Target, a stress-response A/B barrel domain-containing protein from Nyssaceae: MGKFRSITLIKLKEGDREEECVRMLEEQAKAKGLVIKSIEIEIGEDKITPEPLRHGFTHILMITFHTKEDFVAYRCDPKNAKFPSALSKSIEDLLIFNYEAVEL

Starting binder, a nanobody: QVQLQESGGGLVQPGGSLRLSCAASGSVSRLSNMGWYRQAPGKQREPVAISDFLGFTFYAEPVKGRFTISRDNAQNKVYLQMNSLKPEDTAVYYCWLERVIGGYESWGQGTQVTVSS

This is the structural model for those sequences.
Amino acid sequence: MGKFRSITLIKLKEGDREEECVRMLEEQAKAKGLVIKSIEIEIGEDKITPEPLRHGFTHILMITFHTKEDFVAYRCDPKNAKFPSALSKSIEDLLIFNYEAVEL
Amino acid sequence: QVQLQESGGGLVQPGGSLRLSCAASGSVSRLSNMGWYRQAPGKQREPVAISDFLGFTFYAEPVKGRFTISRDNAQNKVYLQMNSLKPEDTAVYYCWLERVIGGYESWGQGTQVTVSS
Repeated sequence: MGKFRSITLIKLKEGDREEECVRMLEEQAKAKGLVIKSIEIEIGEDKITPEPLRHGFTHILMITFHTKEDFVAYRCDPKNAKFPSALSKSIEDLLIFNYEAVEL
Repeated sequence: QVQLQESGGGLVQPGGSLRLSCAASGSVSRLSNMGWYRQAPGKQREPVAISDFLGFTFYAEPVKGRFTISRDNAQNKVYLQMNSLKPEDTAVYYCWLERVIGGYESWGQGTQVTVSS
């Protein structure tokens, strides 16, 4: 049985507050880790792919869970269903992908 | 903006069933959570059932196993099937919508549910 992964791609609005938005994303990722006891929470910025090929998405939040059941418990907490109001104003769009990993 | 209109409230005997419906109109985003809150006389408004934008559901402990939330994204409607109703379920039930992005929240006007002999 493979691990369960939740990926959120984030399209941040262009603007002067990119550093503040990244810091807020990191703070939210830490708070989620404290609530769900995940294996790993990662955040990253794509600094390589030209914008048209990444469709304007700028950042990734990746959460690895031990099991699908842990992910479901995380999603059933309403606090995990949205971003804080200040951060959400800097977000233009989300793309979400949840999957059970296949070990090769 | 989003407008919410509830229907389906009424008077029912203990053990009975009701189905609440809510239609959302206006600028409804696919990235929206929808659900139901209730407020009994003299009490604070409390969540009852929430369907997030991915279809995951949350139920308040007193209603687990008796209430079922469902959602029609094509018609922007949300439903609450209420079975095995008890007098303590008596309240005004409010449809609720919250955008995942932007912090927007909208409430219906409420529909009365009364469970009484």

The site spans the target's helices and loops from Phe71 to Ile91, plus strand residues from Glu92 to Asn98. At the start, the binder's CDR2 loop meets the target around Arg75 and Pro78 and at Ile96, while CDR3 reaches Lys82, Ser88 and the area around Asp93. Numbering is sequential along each chain, with no antibody scheme.

All structures here are models, and their effects on binding are computed rather than measured. Each mutant is compared with the parent sequence, the best design up to that point.

## Mutant 1: position 31

Q: If you try L31Y in the binder, what outcome for predicted binding would you anticipate?

A: Essentially no change. Leu31 only grazes the target's Asp93, while Tyr31 hydrogen-bonds to the backbone of the target's Leu94. The new bond brings no clear gain, and the parent sequence stays.

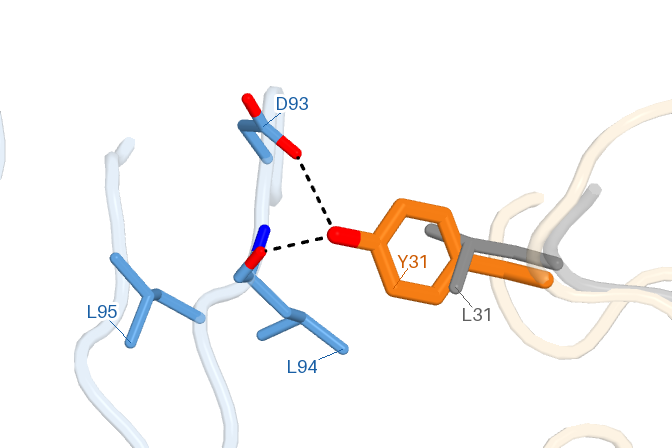
L31Y beside the target's Asp93 and Leu94, with the old side chain gray, the new one orange and target residues blue. Dashes in these pictures mark polar contacts in a single prediction; the text counts only contacts that most of the models share.

## Mutant 2: positions 53, 54, 56 and 58

Q: Does F53Q+L54W+F56H+F58L do anything to predicted binding?

A: Yes, it weakens it greatly. In the parent sequence, Phe53 rests on the target's Ile96, Phe56 on its Phe71, Val72 and Arg75, and Phe58 on its Pro78. Leu54 makes only glancing contact. The mutant cannot be placed reliably, perhaps because it gives up so much nonpolar packing at once.

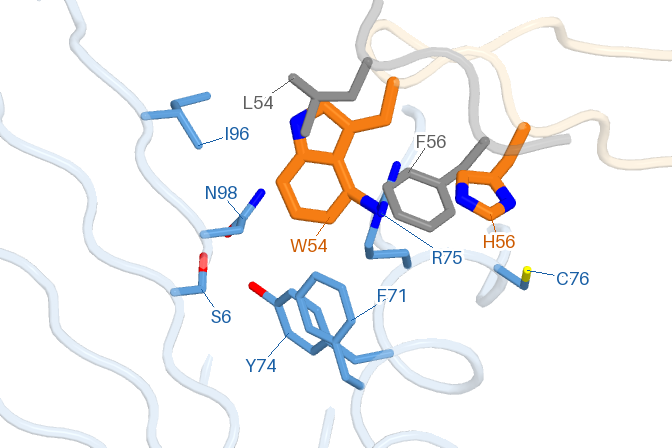
L54W and F56H near the target's Phe71, Arg75, Ile96 and Asn98.

## Mutant 3: positions 52, 54, 56 and 58

Q: Is the predicted effect of D52S+L54Y+F56I+F58W on affinity enhancing, neutral or detrimental?

A: Detrimental. Neutral Ser52 cannot keep Asp52's salt bridge to the target's Arg75, and the side chains facing its Phe71 and Pro78 change shape. No dependable pose emerges, and we cannot single out a cause.

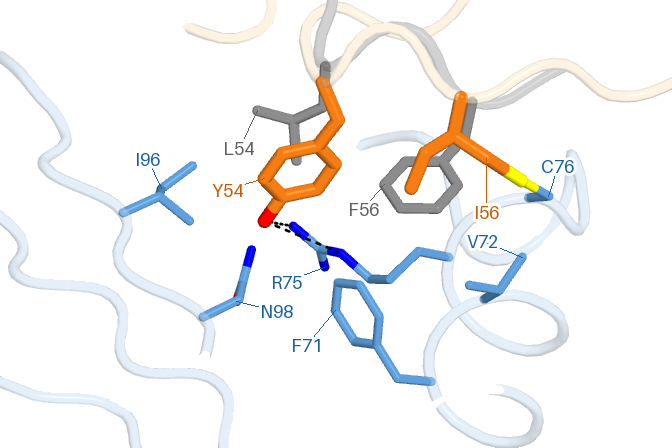
F56I and L54Y near the target's Phe71, Val72, Arg75 and Ile96.

## Mutant 4: position 98

Q: What would you expect E98Y to do to modelled binding?

A: A large improvement. Glu98 lies against the target's Lys82 and forms a salt bridge with it. Tyr98 packs against the target's Ala81 and Lys82 and hydrogen-bonds to its Ser88 and Phe83 backbone. Meanwhile, the binder's Glu105 takes over the salt bridge and its Trp96 also meets Lys82.

Tyrosine probably suits this spot because its ring offers packing surface while its hydroxyl reaches polar partners. This becomes the parent sequence.

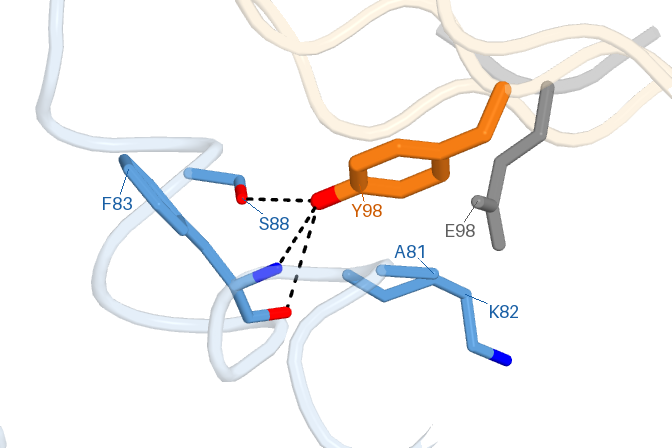
E98Y among the target's Ala81, Lys82, Phe83 and Ser88.

## Mutant 5: position 98

Q: Does Y98D affect predicted binding at all?

A: Yes, it weakens it. Asp98 forms a salt bridge with the target's Lys82 but lacks tyrosine's hydrogen bonds. The binder's Trp96 and Glu105 lose Lys82, and its Asn33 loses a bond to the target's Ala81 backbone. New contacts from the binder's Ile101 and Gly103 apparently fall short of compensating, so Tyr98 stays.

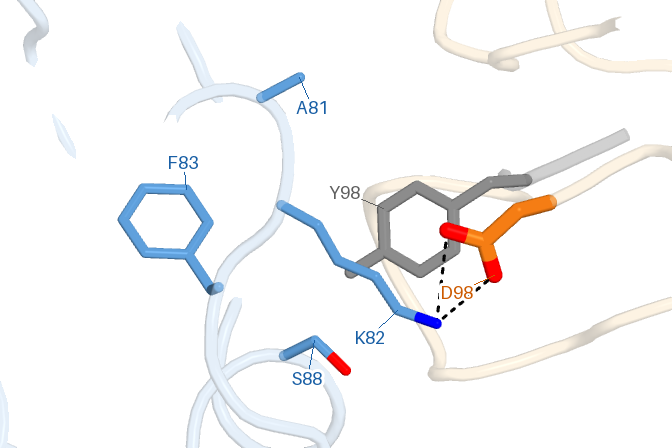
Y98D with the target's Ala81, Lys82, Phe83 and Ser88.

## Mutant 6: positions 56, 58, 101 and 105

Q: How would you classify F56Q+F58W+I101H+E105W for predicted affinity: enhancing, neutral or detrimental?

A: Strongly detrimental, with no trustworthy pose. Polar side chains replace Phe56, on the target's Phe71 patch, and Ile101, against its Ile91, Glu92 and Asp93. Trp58 adds bulk where the binder meets Pro78, and Trp105 cannot form the salt bridge to Lys82. Any of these could contribute.

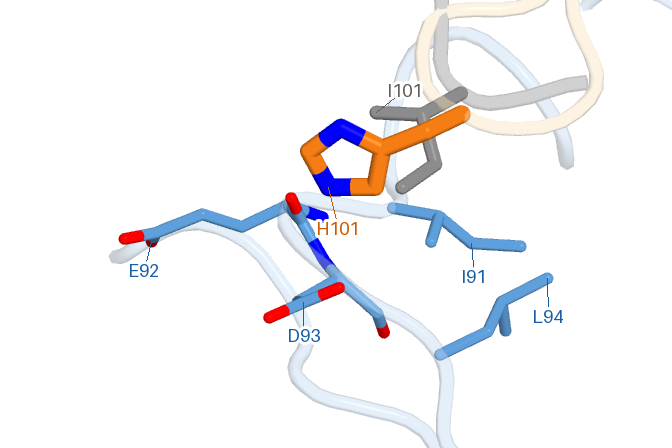
I101H near the target's Ile91, Glu92 and Asp93, with the mutant laid onto the earlier design's pose.

## Mutant 7: positions 31, 54, 56 and 100

Q: If you try L31F+L54M+F56Y+V100N, what do you anticipate for computed binding?

A: An improvement. Val100 simply leans on the target's Phe83. Asn100 adds packing against the target's Lys82 and hydrogen bonds to its Phe83 backbone and Ser88. Phe31 keeps the target's Leu94, Tyr56 covers the same patch as Phe56, and Met54 stays peripheral. The binder's Gly103 gains a backbone bond to Ser85, while its Trp96 leaves Lys82.

Asparagine's amide is a natural partner for exposed loop backbone, but the credit cannot be divided. All four changes enter the parent sequence.

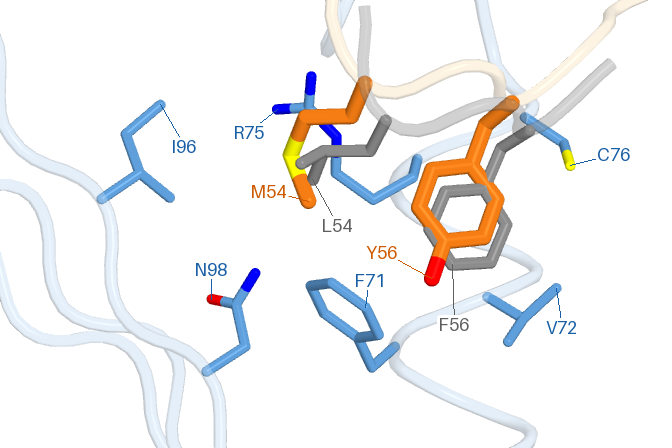
F56Y and L54M near the target's Phe71, Arg75, Cys76 and Ile96.

## Mutant 8: position 98

Q: In this parent sequence, does Y98D do anything to predicted binding?

A: Yes, it weakens it. Asp98 still touches the target's Lys82, but loses tyrosine's hydrogen bonds to Ser88 and the backbone of Phe83 and Ser85. The binder's Asn100 loses its bonds too, although its Ile101 gains contact with Leu94. Tyr98 may therefore help position its neighbor, and it is kept.

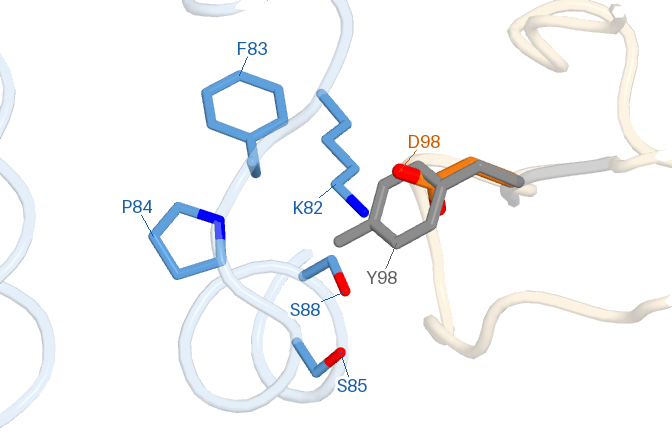
Y98D beside the target's Lys82, Phe83, Ser85 and Ser88.

## Mutant 9: position 58

Q: Is F58L enhancing, neutral or detrimental for modelled affinity?

A: Strongly detrimental. Phe58 sits against the target's Pro78, whereas Leu58 meets its Cys76, which the binder's Tyr56 no longer contacts. Flat aromatic rings stack well on proline, and a branched side chain is probably a poor substitute despite being hydrophobic. Phe58 stays.

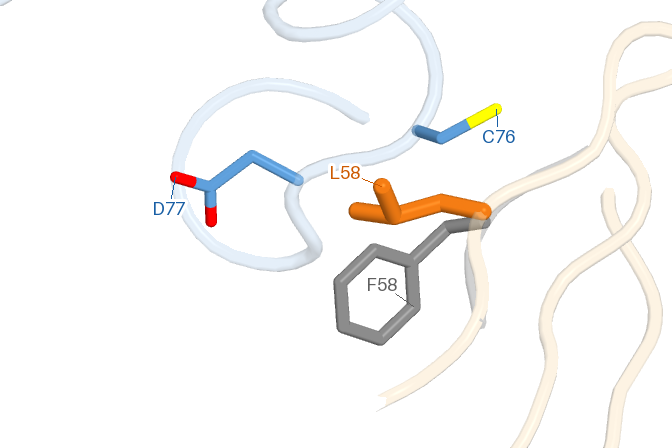
F58L near the target's Cys76 and Asp77, with the old binder laid onto the new pose.

## Mutant 10: positions 50, 57, 100 and 101

Q: What outcome for predicted binding would you expect from I50T+T57M+N100D+I101L?

A: A steep decline. Asp100 loses Asn100's packing and hydrogen bonds, and only brushes the target's Ala81 and Leu94. Leu101 trades the target's Ile91, Glu92 and Asp93 for Leu94. Positions 50 and 57 have little contact before or after, and the binder's Asn33 and Gly103 lose their hydrogen bonds.

Aspartate's side chain cannot donate a hydrogen bond as asparagine's can, which may be part of the problem.

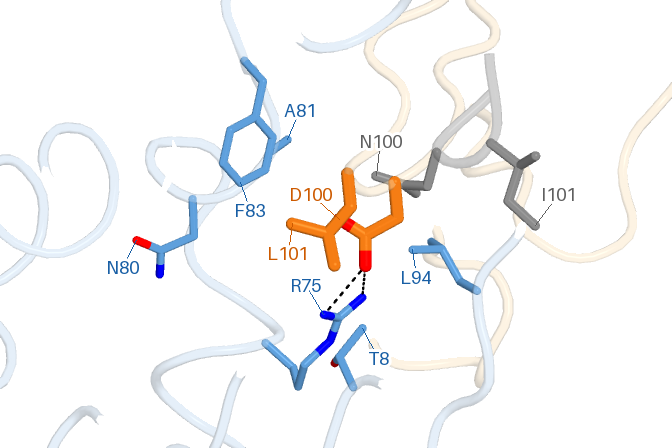
I101L and N100D near the target's Ala81, Phe83 and Leu94, with the old binder laid onto the new pose.

## Mutant 11: positions 31, 57, 101 and 103

Q: Does F31K+T57F+I101Y+G103K alter predicted binding?

A: Yes, it weakens it sharply, leaving the pose uncertain. Lys31 puts a charge where Phe31 meets the target's Leu94. Larger side chains replace Thr57, Ile101 and Gly103, near the target's Cys76, Ile91 and Ser85 respectively. Crowding is plausible, but the cause is unresolved.

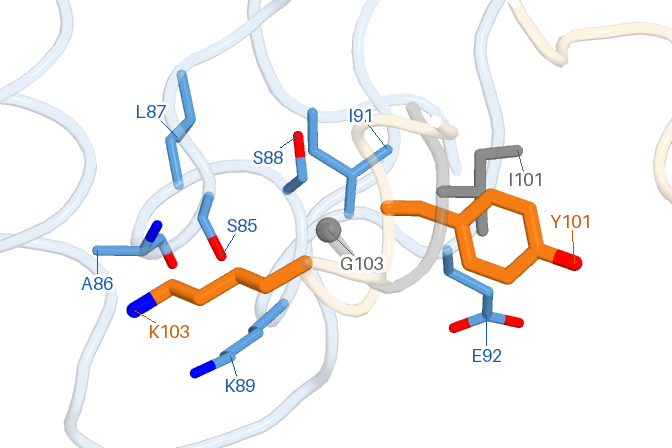
I101Y and G103K near the target's Ser85, Ser88 and Ile91, with the mutant laid onto the earlier design's pose.

## Mutant 12: position 103

Q: How would you classify the predicted effect of G103D on affinity?

A: Detrimental. Gly103 makes a backbone hydrogen bond to the target's Ser85. Asp103 bonds to both Ser85 and Ser88 and packs against them and Lys89, so the contacts do not explain the decline. The loop may need glycine's flexibility, and Gly103 is kept.

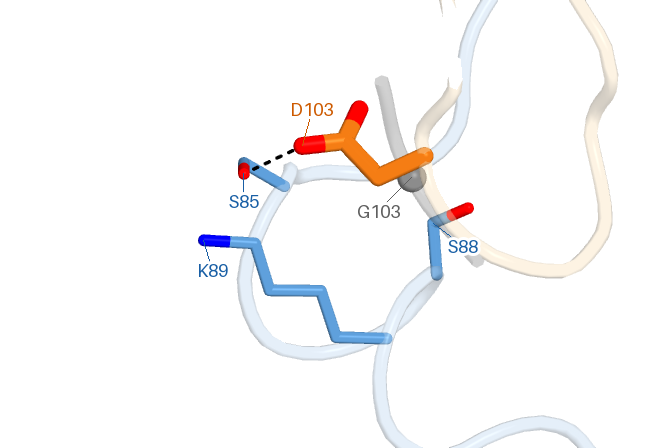
G103D beside the target's Ser85, Ser88 and Lys89.

## Mutant 13: positions 33 and 101

Q: If you try N33P+I101V, what would you anticipate for modelled binding?

A: An improvement. Pro33 packs against the target's Ala81 in place of Asn33's hydrogen bond, and the binder's Asn100 now bonds to that backbone. Val101 keeps the target's Ile91 and Glu92 but swaps Asp93 for nonpolar Leu94. The binder's Tyr98 gains packing against Ser88, while its Gly103 lets go of Ser85.

Compact nonpolar side chains may let the loops settle more snugly, though neither change is tested alone. Both join the parent sequence.

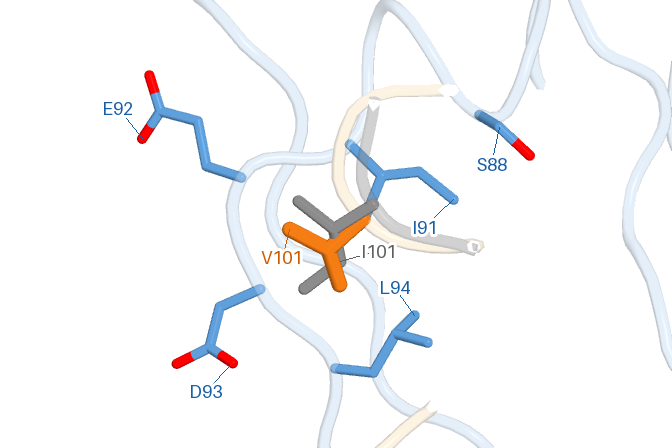
I101V among the target's Ile91, Glu92, Asp93 and Leu94.

## Mutant 14: positions 56 and 100

Q: Does Y56H+N100R do anything to computed binding?

A: Yes, it weakens it greatly, and no reliable pose is found. His56 offers a smaller, more polar ring to the target's Phe71 patch. Long, positive Arg100 replaces a short amide bonded into the loop beside the target's Lys82. Either could spoil the fit.

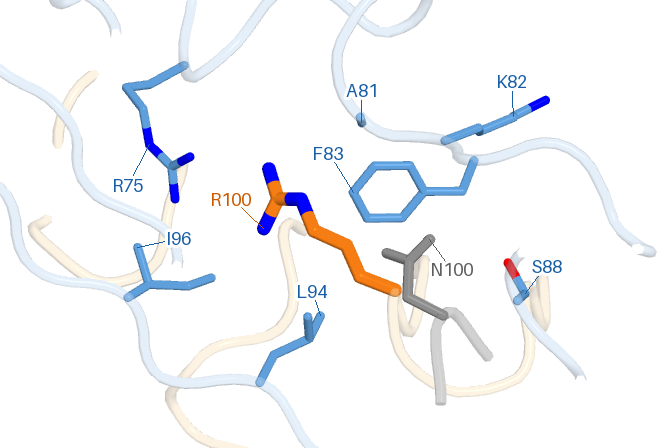
N100R near the target's Ala81, Lys82, Phe83 and Ser88.

## Mutant 15: positions 98 and 101

Q: Is Y98I+V101H predicted to be enhancing, neutral or detrimental for affinity?

A: Strongly detrimental. Ile98 has no hydroxyl for the target's Ser88 and Phe83 backbone, and His101 brings a polar ring to where valine meets its Ile91 and Leu94. The mutant cannot be positioned with confidence, so these explanations are tentative.

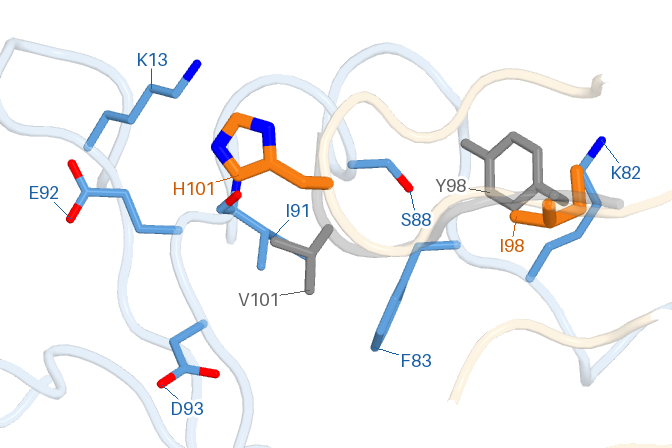
V101H and Y98I near the target's Lys82, Phe83, Ser88 and Ile91, with the mutant laid onto the earlier design's pose.

## Mutant 16: position 30

Q: What would you expect from R30Q for predicted binding?

A: Essentially no change. Arg30 only skims the target's Asp93, and Gln30 makes no consistent contact. This position probably contributes little, and the parent sequence stays.

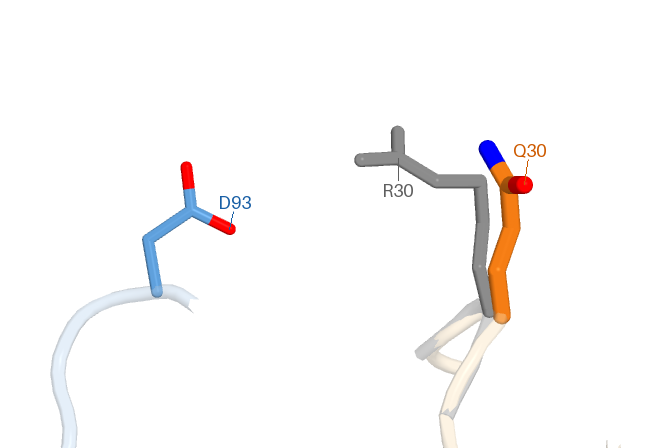
R30Q near the target's Asp93.

## What this target wants

The best design is mutant 13, carrying L31F+N33P+L54M+F56Y+E98Y+V100N+I101V. It is predicted to bind far better than the starting nanobody, with moderate confidence in the modelled interface.

Final sequence: QVQLQESGGGLVQPGGSLRLSCAASGSVSRFSPMGWYRQAPGKQREPVAISDFMGYTFYAEPVKGRFTISRDNAQNKVYLQMNSLKPEDTAVYYCWLYRNVGGYESWGQGTQVTVSS

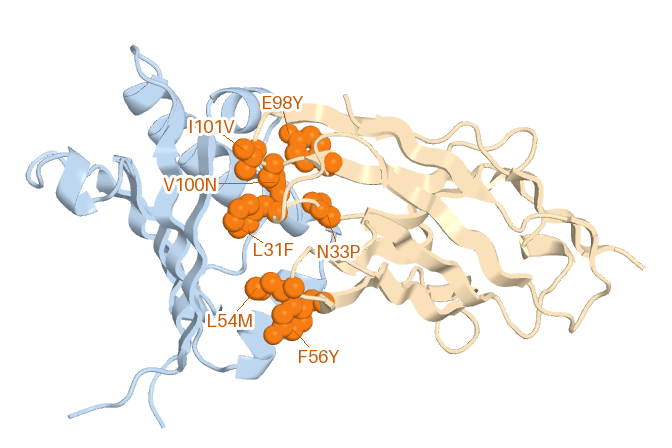
The final complex, with the target pale blue, the binder pale orange and side chains that differ from the start as orange spheres.

The predictions favor an aromatic CDR2: Phe58 on the target's Pro78, tyrosine or phenylalanine at 56 on its Phe71 patch, and Phe53 on its Ile96, with Asp52 pairing with its Arg75. In CDR3, they favor Tyr98 and Asn100 hydrogen-bonding to the target's loop around Phe83 and to Ser88, with Glu105 countering its Lys82. Nonpolar Phe31, Pro33 and Val101 cover the target's Ala81, Ile91, Leu94 and Ile96, and Gly102 bonds backbone to backbone with its Ser88.

Single changes give the firmest guidance: keep the binder's Tyr98, Phe58 and Gly103, and avoid aspartate at 98 or 103 and leucine at 58. Histidine or glutamine at 56, charge at 100 and larger rings at 101 also accompany weaker predicted binding, but only in combination with other changes.